A binder for this site on the cell fate regulator YlbF (YheA/YmcA/DUF963 family, from Thermoactinomycetaceae) faces a mostly helical surface that mixes aromatic and methionine side chains with polar and charged ones. It has to cover nonpolar groups without stranding polar ones away from water. All structures and outcomes here are computed predictions, with no experiment behind them.

Target sequence: MNPYDKAHELARALTDSEELTALLEAKRLVEQDPNDKLLMESFRQKQMEMSTYQMQGTEPSKELTEEWTKLVTEVSGKPNLAQYLEAEGRVGQLMQDINRILAAPFEELNDSDQG

Starting minibinder, 88 residues: MSRRRRRRRRRAERRAIRIEISLFRRELNVLLNPNGGPDSDELRDFEDEVVKRAEAAPDLMEVIRIFFEGFREFIKLLNELQRRRRRA

A model of the two together, with the target as the first chain:
């Protein structure tokens, strides 16, 4: 059984999946509306800023946390943006599940000593 | 009229909380899966406990604070599990 052939079959399954199809459709709807597109850009910039705090183990200020809260709320109240983020989450979960499956064969290299 | 606005506001906040939970899970997943990193029942149970606490939170701001604390504790747990593997 050839891993490369199966990887290509997986890529085709992802292309045809309900999850990825929904994400691509949601992206198109957001990109057609300049206001939605600008708001999503602002959301992504703030998301990166918050991620920096997470990676450094630093708690952000109350002011920054309030700004993030307002932005998440605003994006979630826009139907097309909320749909896009929800679809993104489903693809992310799908990829997490696939990665877990792909990682399983390698656990024997790292495990077994603990039982 | 105000009842309809309150219901829309509550639905929007619940949707925002679900989105924030999804973002949290995705950020933790980045830590778990690069090239076969640890992925154990202990790590999954911790993630689910943090999400359960977030689902019980009174508002989105508290959810976000719970996730910052949870992220730090998750990293500590991940590092501890990696140390156990190396010592064994």

Each design edits the parent sequence, meaning the best binder so far. Residues belong to the binder unless identified as the target's.

## Design 1: position 88

Asparagine goes in place of Ala88, the last residue, which grazes target Asp113. Predicted affinity holds steady. Asparagine makes the same marginal contact, and the edit is not kept.

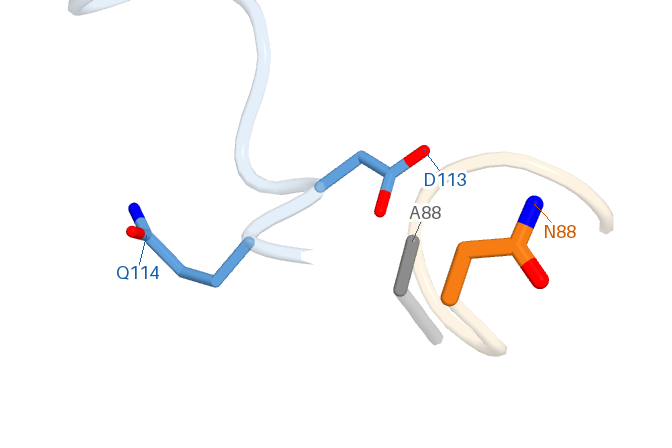
Asparagine (orange, new) in place of Ala88 (gray, old), with target Asp113 and Gln114 in blue. In every panel, a dashed line is a polar contact in that particular model; the description keeps to bonds found in a majority of the models.

## Design 2: position 33

Histidine in place of Asn33 alters a first-helix residue that only brushes target Asn99. Computed binding is essentially unchanged. Histidine finds no lasting partner, suggesting that the old contact matters little. The parent sequence stays.

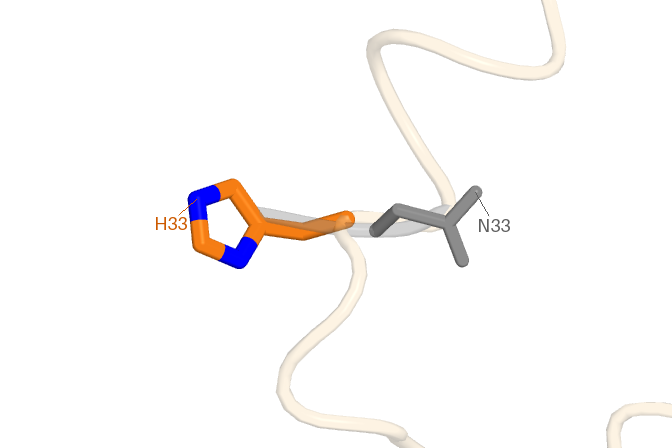
Histidine in place of Asn33, with the old binder overlaid on the new pose and no target residue close enough to draw.

## Design 3: position 44

Glutamate goes in place of Arg44, which rests in the second helix against the like-charged target Arg100. The modelled interface neither improves nor deteriorates. Glutamate forms a salt bridge with that arginine, but water may screen the pair enough to blunt any benefit. The edit is dropped.

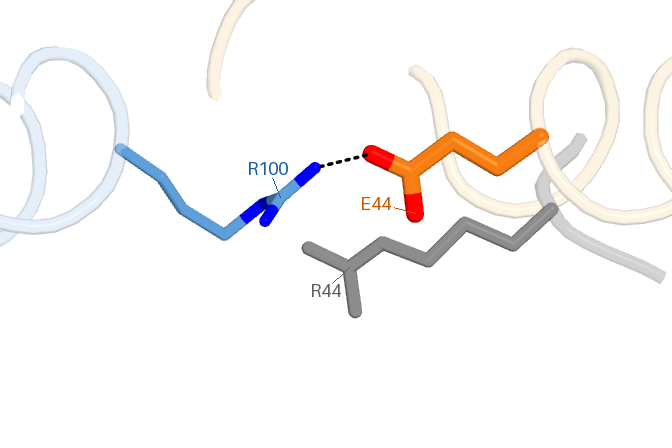
Glutamate in place of Arg44, beside target Arg100.

## Design 4: positions 44 and 88

This design has aspartate in place of Arg44, next to target Arg100, and asparagine in place of Ala88, near target Asp113. Predicted affinity falls sharply, and both are discarded. Neither new residue holds a contact. Since Asn88 alone is neutral, suspicion rests on aspartate or the combination. Aspartate is shorter than glutamate and less suited to a helix.

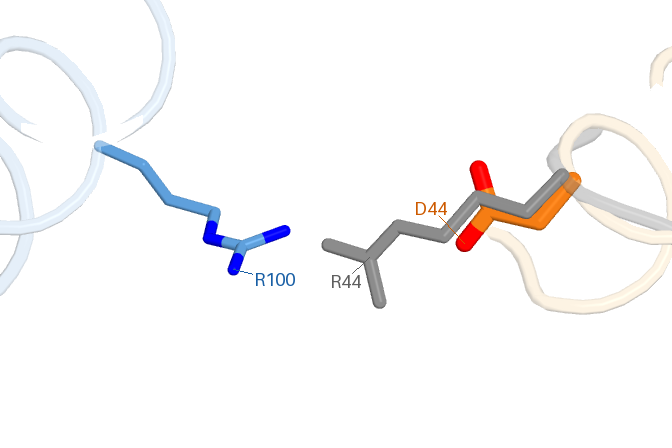
Aspartate in place of Arg44, with target Arg100.

## Design 5: positions 16 and 64

Valine goes in place of Ala16, which lightly touches target Val72, Thr73 and Ser76. Methionine goes in place of Ile64, which lies in the third helix against target Trp68 and Thr69. Computed binding goes down steeply, so the parent sequence stands.

Val16 presses on target Val72 and Ser76, Met64 meets target Thr65 and Trp68, and Leu60 loses target Val72. A wider or longer side chain may push the helices out of position, though neither edit can be blamed separately.

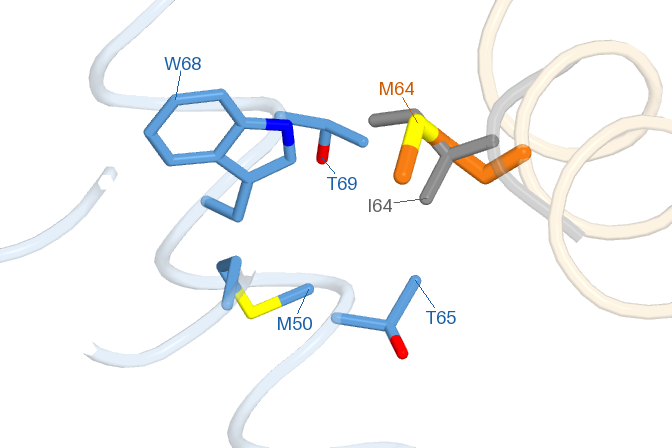
Methionine in place of Ile64, among target Met50, Thr65, Trp68 and Thr69.

## Design 6: positions 64 and 75

Valine in place of Ile64, the neighbor of target Trp68 and Thr69, comes with arginine in place of Ile75, which has no stable contact. The pair is predicted to strengthen binding, and this becomes the parent sequence.

Val64 sits against target Thr65 and Trp68, while Arg75 donates a hydrogen bond to the backbone of target Met55. Glu20 and Leu23 also settle against target Trp68. A closer fit, the new polar anchor or both could account for the gain.

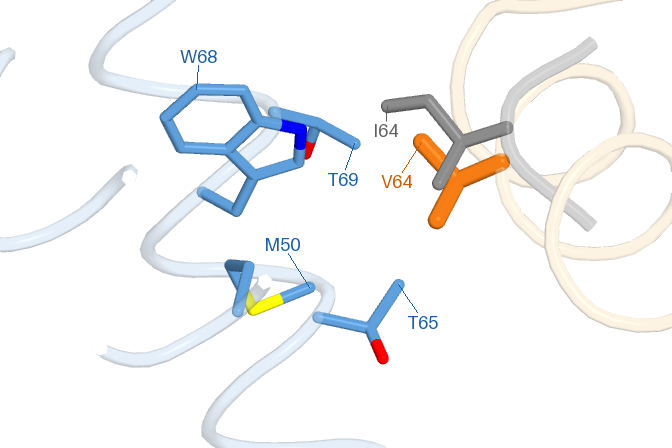
Valine in place of Ile64, among target Met50, Thr65, Trp68 and Thr69.

## Design 7: positions 19 and 27

Proline goes in place of Ile19, which lies against target Ser76, Ala82 and Leu85, and isoleucine in place of Glu27, which skims target Ser51, Gln54 and Met55. The modelled interface deteriorates severely, and both edits are dropped. No reliable bound arrangement emerges. Proline lacks a backbone hydrogen-bond donor and probably disrupts the first helix, although Ile27 may contribute.

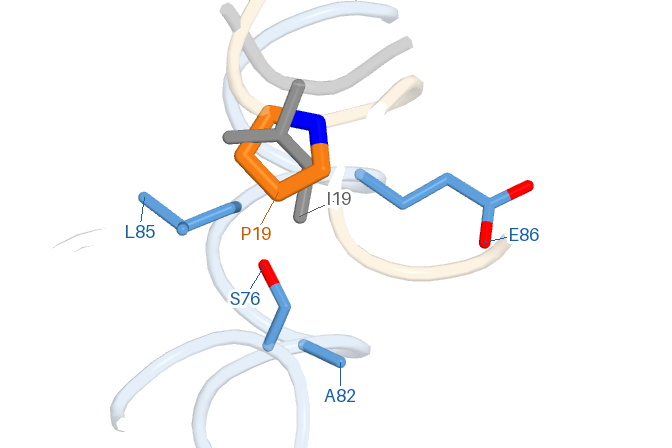
Proline in place of Ile19, near target Ser76, Ala82, Leu85 and Glu86.

## Design 8: positions 23 and 65

Glycine goes in place of both Leu23, which contacts target Phe43 and Trp68, and Arg65, which has no regular partner. Predicted affinity falls, leaving the parent sequence as it is. Neither glycine holds the target, and Ile19 loses target Ala82. Uncovering the aromatic rings is a plausible cost, as is loosening two helices with glycine.

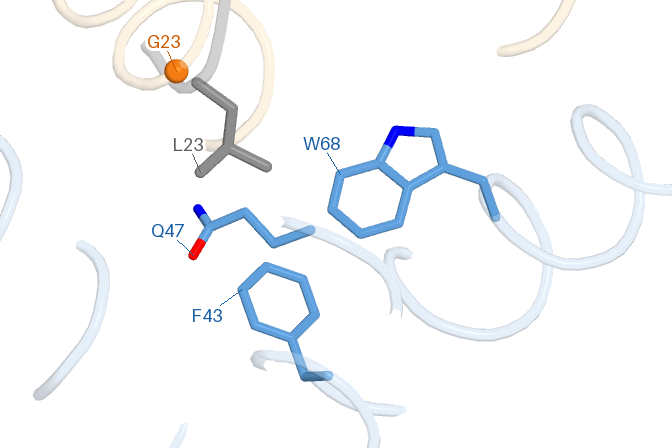
Glycine in place of Leu23, facing target Phe43, Gln47 and Trp68.

## Design 9: positions 12 and 68

Isoleucine goes in place of Ala12, which makes no consistent contact, and leucine in place of Phe68, which spans target Met50, Tyr53, Gln54 and Pro60. Computed binding goes up, and both edits carry forward.

Ile12 reaches target Ser76 and Gly77, while Leu68 retains only target Pro60. Glu27 and Leu31 now lean on target Met55. Extending the first helix's nonpolar face may help, or the smaller leucine may let the binder reseat. Their shares cannot be separated.

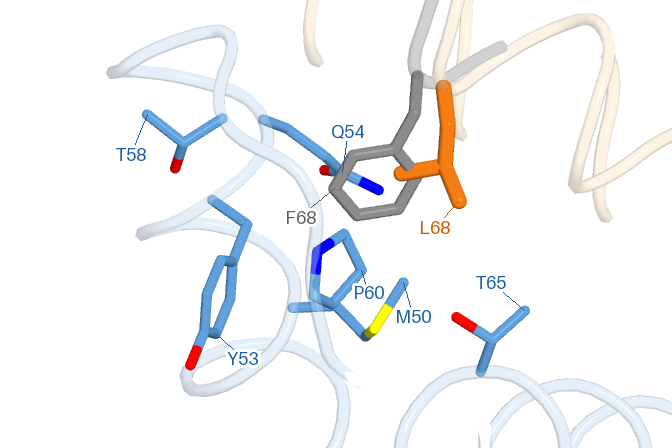
Leucine in place of Phe68, with target Met50, Tyr53, Gln54, Thr58, Pro60 and Thr65.

## Design 10: position 20

Leucine in place of Glu20 changes a residue that hydrogen-bonds to target Trp68. Predicted affinity stays about level. Leucine rests against target Trp68 and Val72, so nonpolar contact seems to compensate for the lost bond. The parent sequence keeps glutamate.

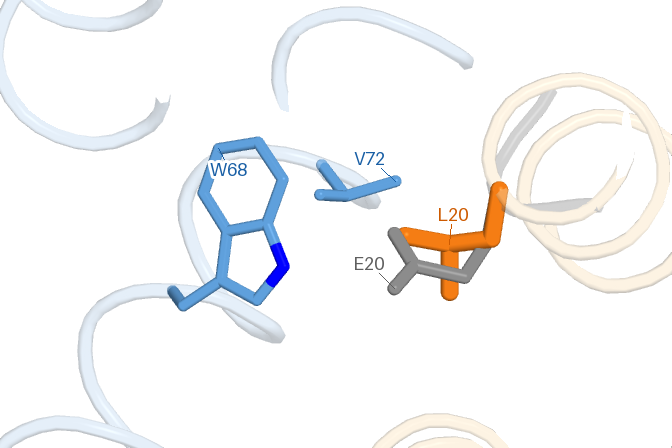
Leucine in place of Glu20, beside target Trp68 and Val72.

## Design 11: positions 16 and 61

Tyrosine goes in place of Ala16, now against target Val72, and asparagine in place of Met61, which touches target Glu66 and Thr69. These edits are predicted to impair binding greatly and are discarded. The complex has no dependable predicted arrangement. As with valine, position 16 may lack room, but losing methionine's packing could also matter.

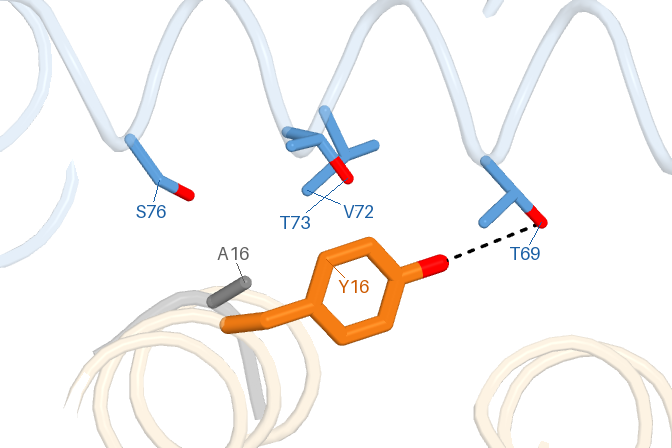
Tyrosine in place of Ala16, by target Thr69, Val72, Thr73 and Ser76.

## Design 12: positions 71 and 75

Threonine goes in place of Phe71, which rests on target Gln54. Histidine goes in place of Arg75, which bonds to the backbone of target Met55 and touches target Gln56. Computed binding hardly moves, and neither is kept.

Thr71 still meets target Gln54, and His75 hydrogen-bonds to the backbone of target Gln54, Met55 and Gly57. Either both substitutions are tolerated or their effects cancel.

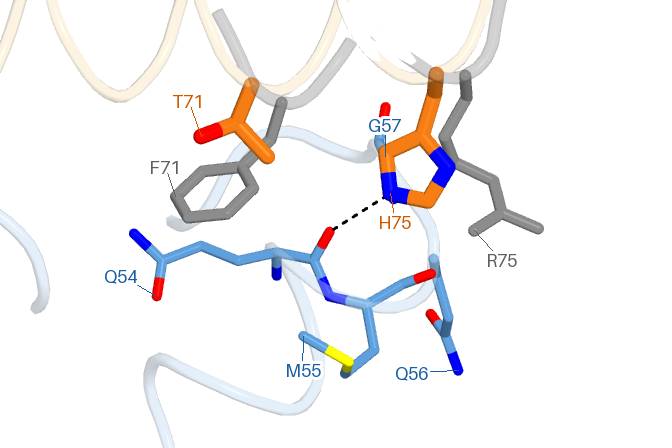
Histidine in place of Arg75 and threonine in place of Phe71, with target Gln54, Met55, Gln56 and Gly57.

## Design 13: position 39

Proline goes in place of Asp39, a loop residue in faint contact with target Arg100. The modelled interface fares much the same. Proline makes no lasting contact, and a loop probably accommodates its ring more readily than a helix does. The edit is set aside.

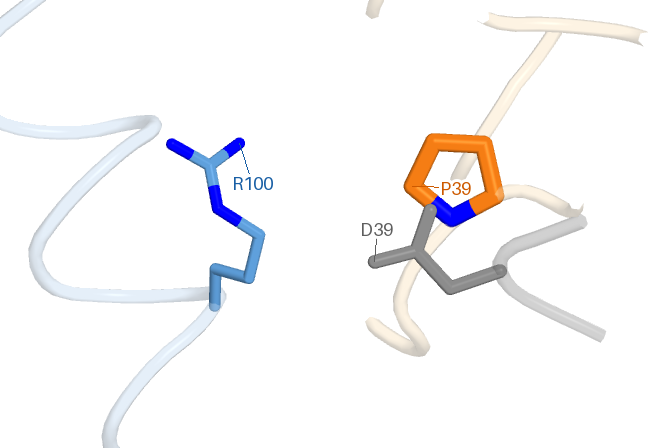
Proline in place of Asp39, near target Arg100.

## Design 14: position 34

Leucine goes in place of Pro34, at the end of the first helix and without a steady target partner. Predicted affinity rises, giving a new parent sequence. Leucine only grazes target Met55, and Glu27 stops packing there, so contacts do not explain the gain. Removing proline may steady the helix end.

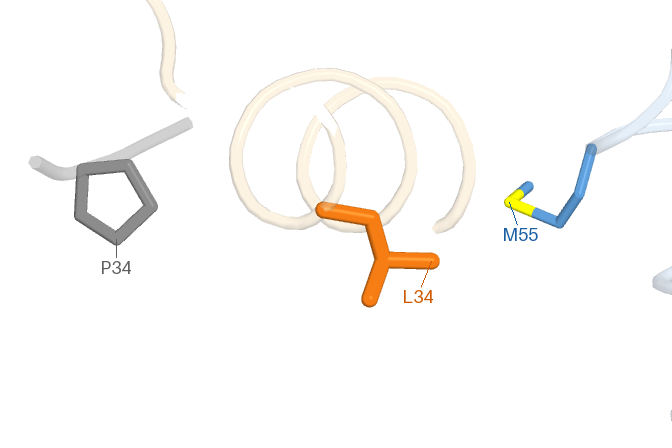
Leucine in place of Pro34 near target Met55, with the old binder overlaid on the new pose.

## Design 15: positions 19 and 20

Alanine goes in place of Ile19, which contacts target Ser76, Ala82, Leu85 and Glu86, and aspartate in place of Glu20, the hydrogen-bond partner of target Trp68. Together they are predicted to weaken binding, and they are dropped.

Asp20 preserves the hydrogen bond, but Ala19 scarcely reaches the target, and Arg15 loses its salt bridge to target Glu86. Lost bulk at position 19 is a likely cause, though aspartate may also unsettle the helix.

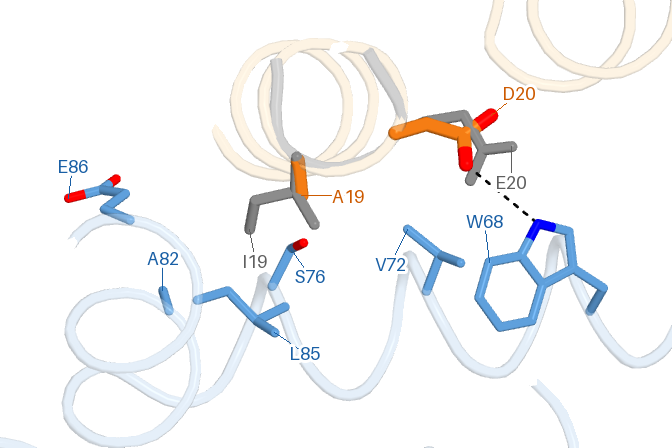
Alanine in place of Ile19 and aspartate in place of Glu20, with target Trp68, Val72, Ser76, Ala82, Leu85 and Glu86.

## Design 16: position 8

Threonine goes in place of Arg8, which just brushes target Gly77. Computed binding remains much as before. Threonine has no steady contact, suggesting a position outside the main interface, and the edit is not kept.

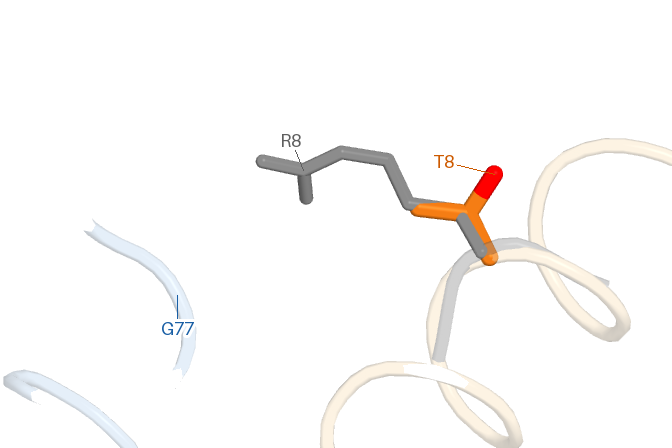
Threonine in place of Arg8, near target Gly77.

## What the target wants

Design 14 is the best overall, with far better predicted binding than the start and a confidently modelled interface. It carries Ile12, Leu34, Val64, Leu68 and Arg75.

Final sequence: MSRRRRRRRRRIERRAIRIEISLFRRELNVLLNLNGGPDSDELRDFEDEVVKRAEAAPDLMEVVRIFLEGFREFRKLLNELQRRRRRA

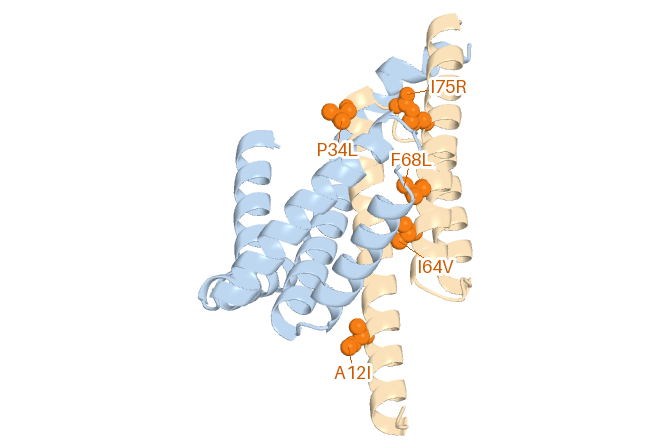
The final complex, with the target pale blue, the binder pale orange and side chains that differ from the start as orange spheres.

The predictions favor moderately sized nonpolar side chains on the first and third helices. Ile12 and Ile19 cover the target from Ser76 to Glu86, Leu23 and Val64 flank target Trp68, Leu60 and Met61 meet target Thr69, and Leu68 meets target Pro60. Position 16 appears to need a small residue, while position 20 accepts glutamate or leucine.

Polar contacts complete the modelled interface. Arg15, Arg26 and Arg72 pair with target Glu86, Glu88 and Glu59, respectively, and position 75 seems to suit a hydrogen-bond donor facing the backbone around target Met55. Glutamate at 44 adds a salt bridge without predicted benefit.

The predictions argue against proline or glycine in the contacting helices, extra bulk at 16, less bulk at 19 or 23, and aspartate at 44. Most of these cautions come from paired edits, so each is an inference.